User: The target is a carrier domain-containing protein from Actinomycetes.

Target sequence: MTTTEQTEAIRTQVRAYLTEELATPVADDLNIFGAGLANSLFTIQLVTYVERAFGVQVGTDELDEVHFCSVDAITAFVAAKPARSVA

Starting nanobody: QVQLVESGGGLVQAGGSLRLSCAASGIFFFIYEMAWYRQDPGKQRALVARIIDEVLTDYDDSVKGRFTISRDNAKNTVHLQMNSLKPEDTAVYYCNARHLLYRKDYWGQGTQVTVSS

Folding the sequences together gives this model.
């Protein structure tokens, strides 16, 4: 599987998760915090989902708006992590 | 860099009101529990009120019905409305931010509240 194919698989999965949990379609570049779609409890769920679904660890200095504000941001964050596939 | 800056303390007569404010910068505000603590001389800091999001609040029994904690996630601020103040409310009040996942704490410098008879 190519790096491009891996990134698109991640994006598809993240888009599906955000669409389901926020109960609305979200554009890949929509800032979910700026749009008022996310709160503290959702943010905890999102980080937990990302760690479990993609087998990555989110460091204390990595949990921020730049990394988690959108489908695209989360996808880029996960894709930059070392390959530690869990499924 | 993380900063928590308190304001709104001062001298007030018993029965009066004060509104404390805390401006936060350098943190991703959404993932923090915000709180107000108080410290009496020679004692440990004690929780006064805490808030997650805009609705999940918890108060020390001694302030229920008199104090209200609130937060504005868009402005990165947390407030403590202090009504019906009593002399025993006199203390230094501290803003606290605690990371909901990693439990790391940040503290403000404190603001003095003095309630006279």
């Amino acid at each position: 599987m190519t790096t491009t194919e891996q990134t698109e698989a991640i994006r598809t999965q993240v888009r599906a998760y955000l669409t389901e949990e926020l109960a609305t379609p979200v554009a890949d570049d929509l800032n979910i915090f700026g749009a008022g779609l996310a709160n503290s409890l959702f943010t905890i769920q999102l980080v937990t989902y990302v760690e479990r679904a993609f087998g990555v660890q989110v460091g204390t200095d990595e949990l921020d708006e730049v990394h988690f504000c959108s489908v695209d941001a989360i996808t880029a964050f996960v894709a930059a992590k070392p390959a530690r596939s869990v499924a | 860099q993380v900063q928590l800056v308190e304001s709104g303390g001062g001298l007030v007569q018993a029965g009066g009101s004060l509104r404390l404010s805390c401006a936060a910068s350098g943190i991703f505000f959404f993932i923090y529990e915000m709180a107000w603590y108080r410290q009496d001389p020679g004692k440990q800091r004690a929780l006064v009120a805490r808030i997650i999001d805009e609705v999940l609040t918890d108060y020390d029994d001694s302030v229920k019905g008199r104090f209200t904690i609130s937060r504005d996630n868009a402005k990165n601020t947390v407030h403590l409305q202090m009504n019906s103040l009593k002399p025993e409310d006199t203390a230094v009040y501290y803003c606290n931010a605690r990371h909901l996942l990693y439990r790391k704490d940040y503290w403000g410098q404190g603001t003095q509240v003095t309630v006279s008879s």

Expert: All structures here, and every gain, loss or tie, are computational estimates rather than measurements.

User: The first round swaps the binder's Tyr102 to Val, numbering straight along the chain. This CDR3 tyrosine hydrogen-bonds to the backbone of the target's Val58 and rests against Thr60. Does the swap favour complex formation?

Expert: It is predicted to make little difference, so the starting design remains the baseline. Valine loses the hydrogen bond and only grazes Thr60, which suggests the tyrosine's contacts add little in this design.

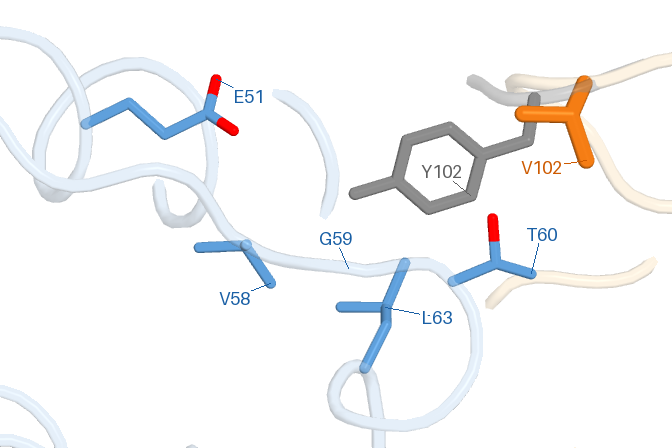
Tyr102 to Val near the target's Val58 and Thr60, with the old side chain gray, the new one orange and target residues blue. Only one of the repeated predictions is pictured each time, with dashes for its possible hydrogen bonds; a bond that most other predictions lack is treated as absent in the text.

User: In CDR1, Phe30 lies against the target's Phe33 and Asn39, and its backbone hydrogen-bonds to Ser40. Would a Phe30 to Leu variant outcompete the baseline?

Expert: Plausibly yes, by the prediction, and it becomes the baseline. Leucine keeps those contacts and also packs against Ser40, so a smaller, branched side chain may fit more snugly. The binder's Tyr102 gains the target's Leu63, while the binder's Phe28 loses Leu63 and its Ile31 loses Ile44.

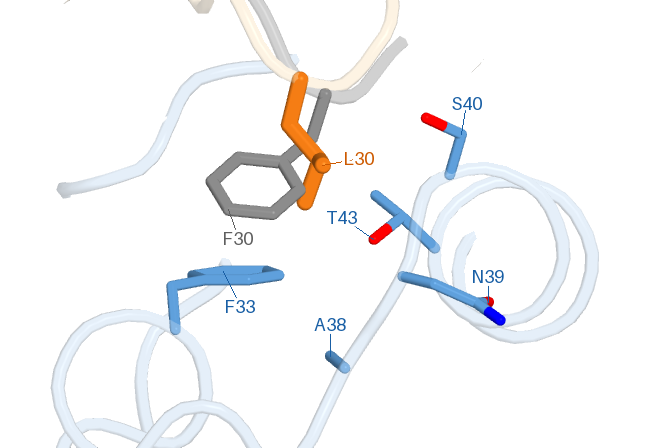
Phe30 to Leu beside the target's Phe33, Asn39 and Ser40.

User: Leu100 in CDR3 touches the target's Ile44. Would Leu100 to Val change the binding?

Expert: Yes, predicted binding is far weaker, and the baseline stays. No reliable pose emerges, so the new contacts are unknown. Valine is hydrophobic too, but may be too short to reach Ile44.

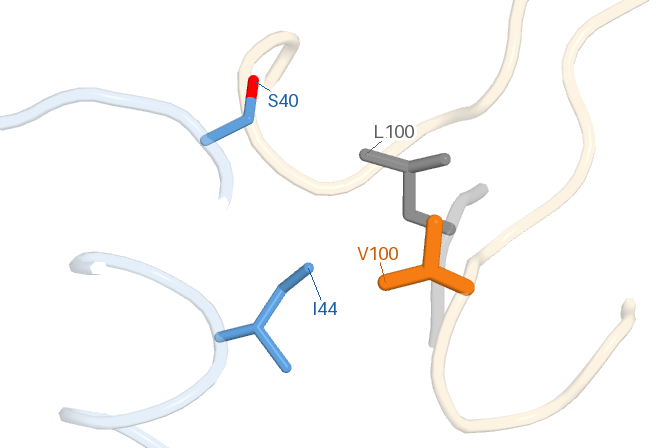
Leu100 to Val with the target's Ser40 and Ile44.

User: Tyr102 now touches the target's Thr60 and Leu63 as well as bonding to the Val58 backbone. Would Tyr102 to Thr tighten or loosen the grip?

Expert: Loosen it, in the model, so tyrosine stays. Threonine makes no lasting contact, and the binder's Leu30 stops packing against the target's Ser40. Shortness alone is an incomplete explanation, since valine was tolerated. Polarity may matter, or tyrosine may contribute more now that it reaches Leu63.

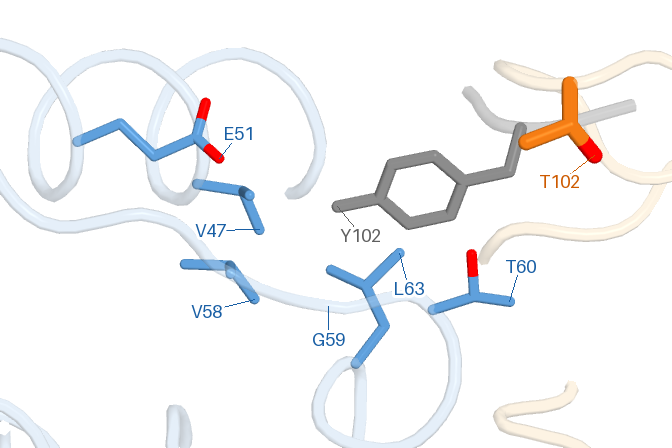
Tyr102 to Thr near the target's Val58, Thr60 and Leu63.

User: Take Tyr102 to Arg with Arg103 to Pro. The tyrosine has those same contacts, and Arg103 has no stable ones. Is this predicted to be the better binder?

Expert: Yes, predicted better, and both swaps enter the baseline. Arg102 keeps the tyrosine's contacts and adds a salt bridge to the target's Glu51, while the binder's Leu101 picks up the target's Val47. Arginine's long chain can pack while its tip bonds. Pro103 makes no steady contact but may stiffen the loop, so the credit cannot be divided.

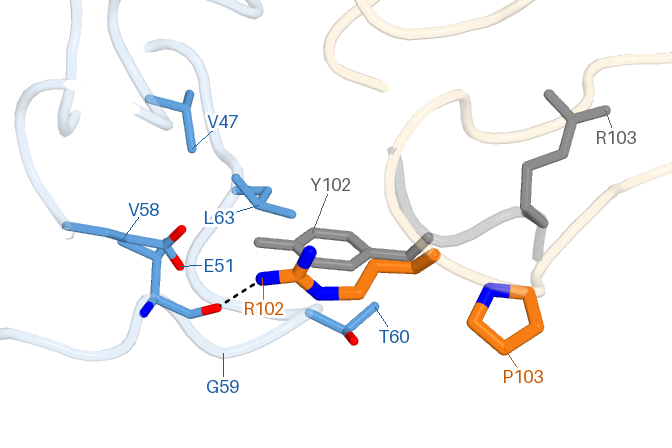
Tyr102 to Arg and Arg103 to Pro near the target's Glu51, Val58, Thr60 and Leu63.

User: Leu30 meets the target's Phe33, Asn39 and Ser40, and Arg102 meets Glu51, Val58, Thr60 and Leu63. What does Leu30 to Trp with Arg102 to Thr do to affinity?

Expert: It sharply reduces predicted affinity, leaving no dependable pose, and neither swap is kept. Tryptophan may crowd its site, while threonine lacks arginine's reach and charge. Either could be responsible.

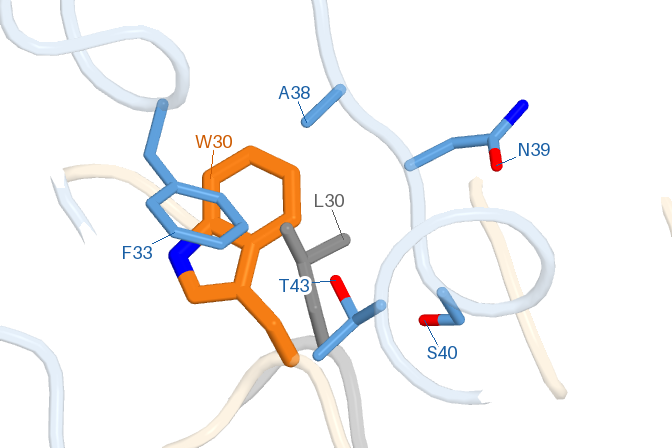
Leu30 to Trp beside the target's Phe33, Asn39 and Ser40.

User: Phe28 in CDR1 packs against the target's Phe33, Thr43, Asp64 and Glu65, and Leu101 against Ile44 and Val47. Does Phe28 to Tyr with Leu101 to Glu favour the complex?

Expert: The prediction strongly disfavours it and cannot place the binder with confidence. The baseline holds. A charge facing hydrophobic Ile44 and Val47 is probably costly, though the added hydroxyl at position 28 may also hurt.

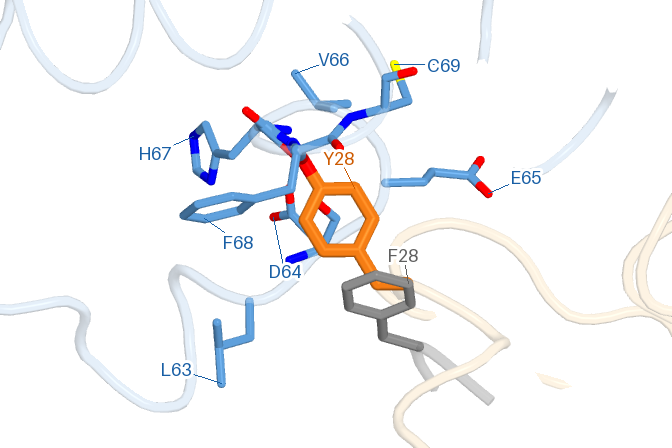
Phe28 to Tyr near the target's Leu63, Asp64, Glu65 and Phe68.

User: Glu54 in CDR2 has no consistent contact with the target. Would a Glu54 to Pro variant outcompete the baseline?

Expert: Plausibly not; they are predicted to be evenly matched, so Glu54 stays. Proline nestles against the target's Asn39 and Leu41, but the binder's Asp53 loses a hydrogen bond to Ser40. The gain and loss may cancel.

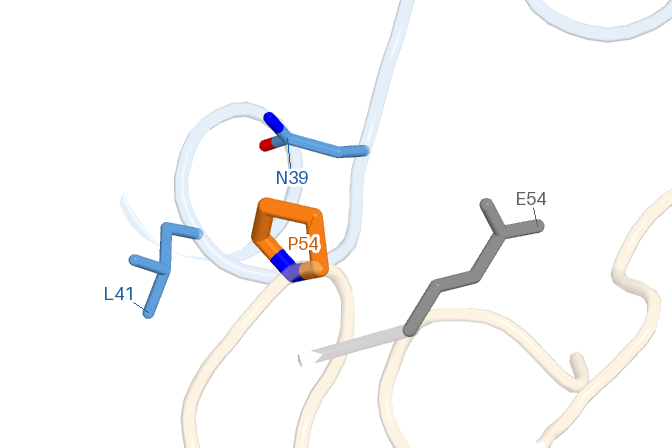
Glu54 to Pro beside the target's Asn39 and Leu41.

User: Ile31 rests on the target's Thr43 and Leu63, and Arg102 still spans Glu51, Val58, Thr60 and Leu63. Would Ile31 to Asp with Arg102 to Ile bind any differently?

Expert: Yes, much more weakly in the prediction, with no trustworthy pose, so both are dropped. Aspartate would bring charge to a largely nonpolar patch, and isoleucine cannot make arginine's polar bonds. Their separate effects are unknown.

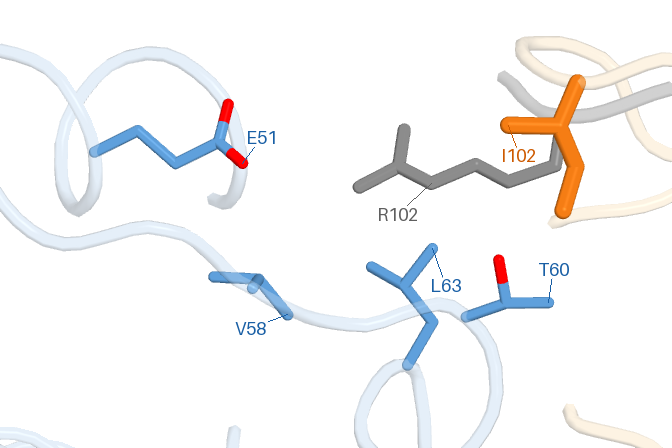
Arg102 to Ile, with the variant laid onto the baseline's pose, near the target's Glu51, Val58, Thr60 and Leu63.

User: Val55 in CDR2 makes no lasting contact with the target. Would Val55 to Glu tighten or loosen the grip?

Expert: The model has it tightening, and Glu55 joins the baseline. It makes no steady contact either. The binder's Leu30 shifts its packing from the target's Ser40 to Thr43, the binder's Asp53 loses a hydrogen bond to Ser40, and Arg102 loses its salt bridge to the target's Glu51. These contacts do not explain the gain, but they suggest the salt bridge is dispensable.

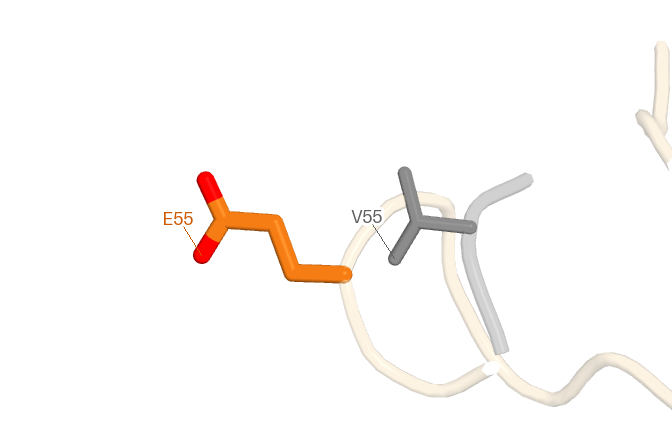
Val55 to Glu, with no target residue close enough to be drawn.

User: Leu30 now packs against the target's Phe33, Asn39 and Thr43, keeping its backbone bond to Ser40, which the binder's Ile52 just brushes. Is Leu30 to Phe with Ile52 to Thr predicted to be better?

Expert: No, predicted far worse, with no convincing pose, and the baseline stands. Phenylalanine reverses an earlier gain, but the starting design accommodated it, so it may not account for the whole drop. Threonine at 52 might disturb the support for CDR2.

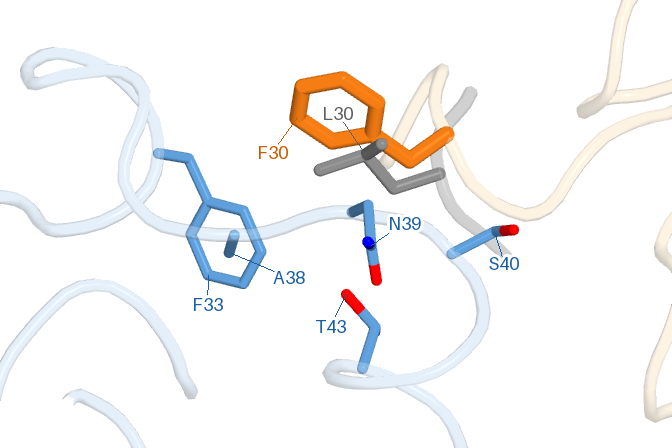
Leu30 to Phe beside the target's Phe33, Asn39, Ser40 and Thr43.

User: With Leu30 in that same site and Leu100 against the target's Ile44, what does Leu30 to Ser with Leu100 to His do to affinity?

Expert: Computed affinity falls steeply and the pose becomes uncertain, so both leucines stay. Each swap puts a polar side chain where a hydrophobic one packed, which probably weakens both sites, though the pair cannot be separated.

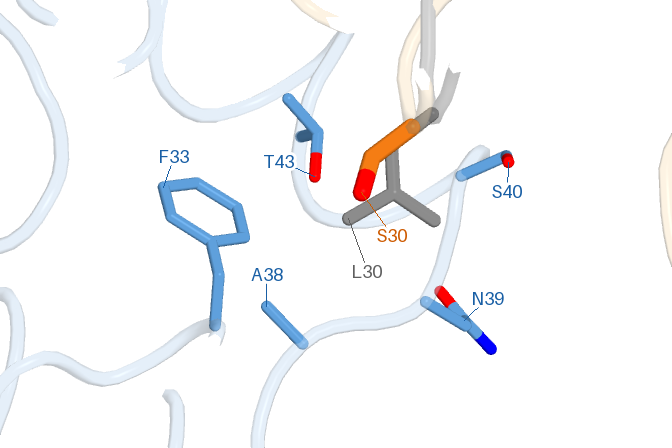
Leu30 to Ser near the target's Phe33, Asn39, Ser40 and Thr43.

User: Phe28 touches the target's Phe33, Thr43, Asp64 and Glu65, and Leu30 shares Phe33 and Thr43. Does Phe28 to Tyr with Leu30 to Tyr favour the complex?

Expert: It is heavily disfavoured in the prediction, with no reliable pose, and the baseline is unchanged. The neighbouring tyrosines may crowd the site or bury hydroxyls without partners. Tyr28 has now appeared in two poor variants, but never alone.

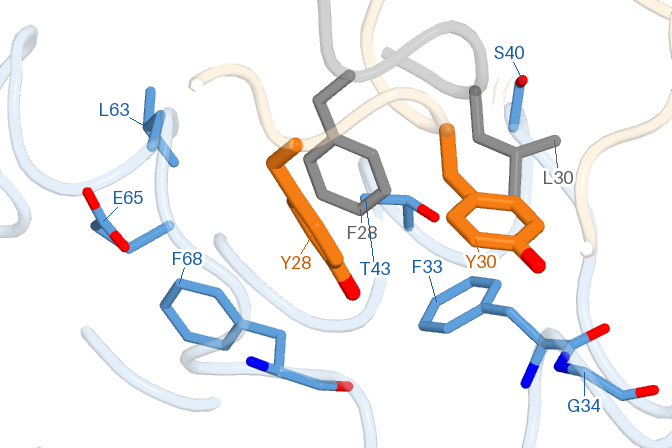
Phe28 to Tyr and Leu30 to Tyr near the target's Phe33, Thr43, Leu63 and Glu65.

User: Leu30 meets the target's Phe33, Asn39, Ser40 and Thr43, and Ile31 meets Thr43 and Leu63. Would Leu30 to Ile with Ile31 to Leu outcompete the baseline?

Expert: Yes, it is predicted to, and this becomes the baseline. Ile30 keeps the old contacts and adds packing against the target's Ala38 and Ser40, while Leu31 still touches Thr43 and Leu63. Size and hydrophobicity are unchanged, so the different branching probably improves the fit, though neither swap is tested alone.

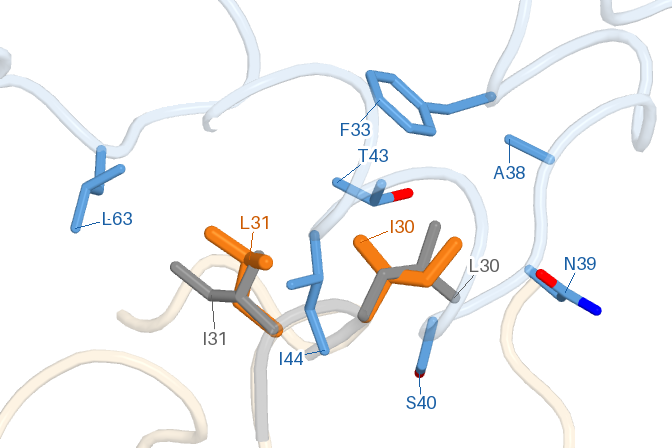
Leu30 to Ile and Ile31 to Leu among the target's Phe33, Ala38, Ser40, Thr43 and Leu63.

User: Phe28 still lies on the target's Phe33, Thr43, Asp64 and Glu65, and Leu56 in CDR2 on Leu41. Would Phe28 to Leu with Leu56 to Val alter binding?

Expert: Yes, it is expected to be far weaker, so neither is kept. Leu28 trades Thr43 for the target's Leu63, and Val56 loses Leu41. The binder's Asp53 loses its packing on the target's Asn39 and its bond to the Leu41 backbone. The binder's Arg102 regains the Glu51 salt bridge but drops a hydrogen bond to Thr60. A loosened CDR2 could explain the fall, although losing the ring at 28 may contribute.

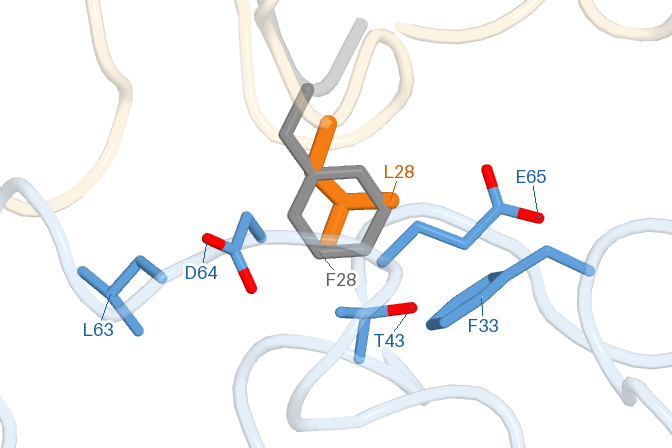
Phe28 to Leu near the target's Phe33, Thr43, Leu63, Asp64 and Glu65.

User: Asp53 packs against the target's Asn39 and Ser40 and hydrogen-bonds to the backbone of Ser40 and Leu41. Would Asp53 to Asn tighten or loosen the grip?

Expert: It loosens the modelled grip greatly, so Asp53 stays. Asparagine hardly touches Ser40, and the binder's Glu54 bonds to that serine instead. The binder's Ile30 loses the target's Ala38, and its Leu56 loses Leu41. Ser40 and Leu41 begin a helix, where exposed backbone NH groups suit a negative carboxylate, so a neutral amide is probably a poor substitute.

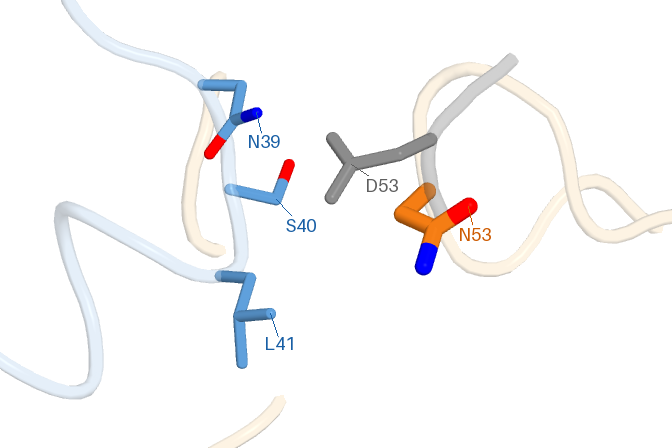
Asp53 to Asn beside the target's Asn39, Ser40 and Leu41.

User: Asp53 has those same contacts, while Arg102 bonds to the target's Val58 backbone and Thr60 and packs against Thr60 and Leu63. Is Asp53 to Ala with Arg102 to His predicted to be better?

Expert: No, predicted much worse, and the baseline remains. Ala53 only skims the target's Ser40, and His102 keeps just the packing on Thr60. The binder's Phe28 gains Leu63, but Leu56, Leu100 and Leu101 lose the target's Leu41, Ile44 and Val47, respectively. This fits a need for the carboxylate at 53, though histidine may share the blame.

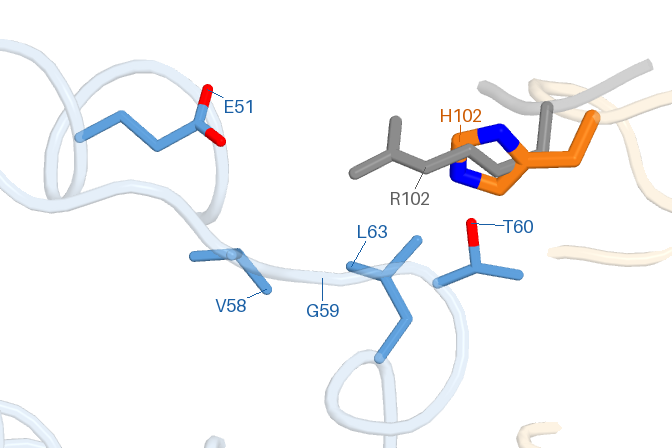
Arg102 to His near the target's Val58, Thr60 and Leu63.

User: Which design is best overall, and what does this target want?

Expert: The best is the baseline from round fourteen, carrying Ile30, Leu31, Glu55, Arg102 and Pro103. It is predicted to bind far better than the start, with a confidently modelled interface.

Final sequence: QVQLVESGGGLVQAGGSLRLSCAASGIFFILYEMAWYRQDPGKQRALVARIIDEELTDYDDSVKGRFTISRDNAKNTVHLQMNSLKPEDTAVYYCNARHLLRPKDYWGQGTQVTVSS

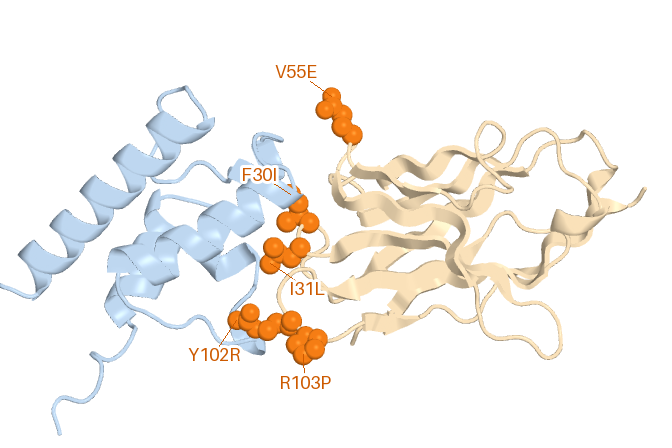
The final complex, with the target pale blue, the binder pale orange and side chains that differ from the start as orange spheres.

The predictions favour a hydrophobic face flanked by polar anchors. In CDR1, that means Phe28 against the target's Phe33, Thr43, Asp64 and Glu65, a branched aliphatic residue at 30 along Phe33 and Ala38 to Ser40, and another at 31 on Thr43 and Leu63. Leucines at binder positions 56, 100 and 101 cover the target's Leu41, Ile44 and Val47.

The clearest polar preference is the binder's Asp53, bonding to the backbone of the target's Ser40 and Leu41. At the other flank, the long Arg102 reaches the target's Val58 backbone and Thr60, without apparently needing Glu51. Glu55 is favoured for reasons the contacts leave unclear.

The predictions argue against neutralising Asp53 or shortening Leu100. Less certainly, since these swaps came in pairs, they also discourage large rings at 30, replacing Phe28, shortening Leu56, and putting polar or charged side chains into the hydrophobic face.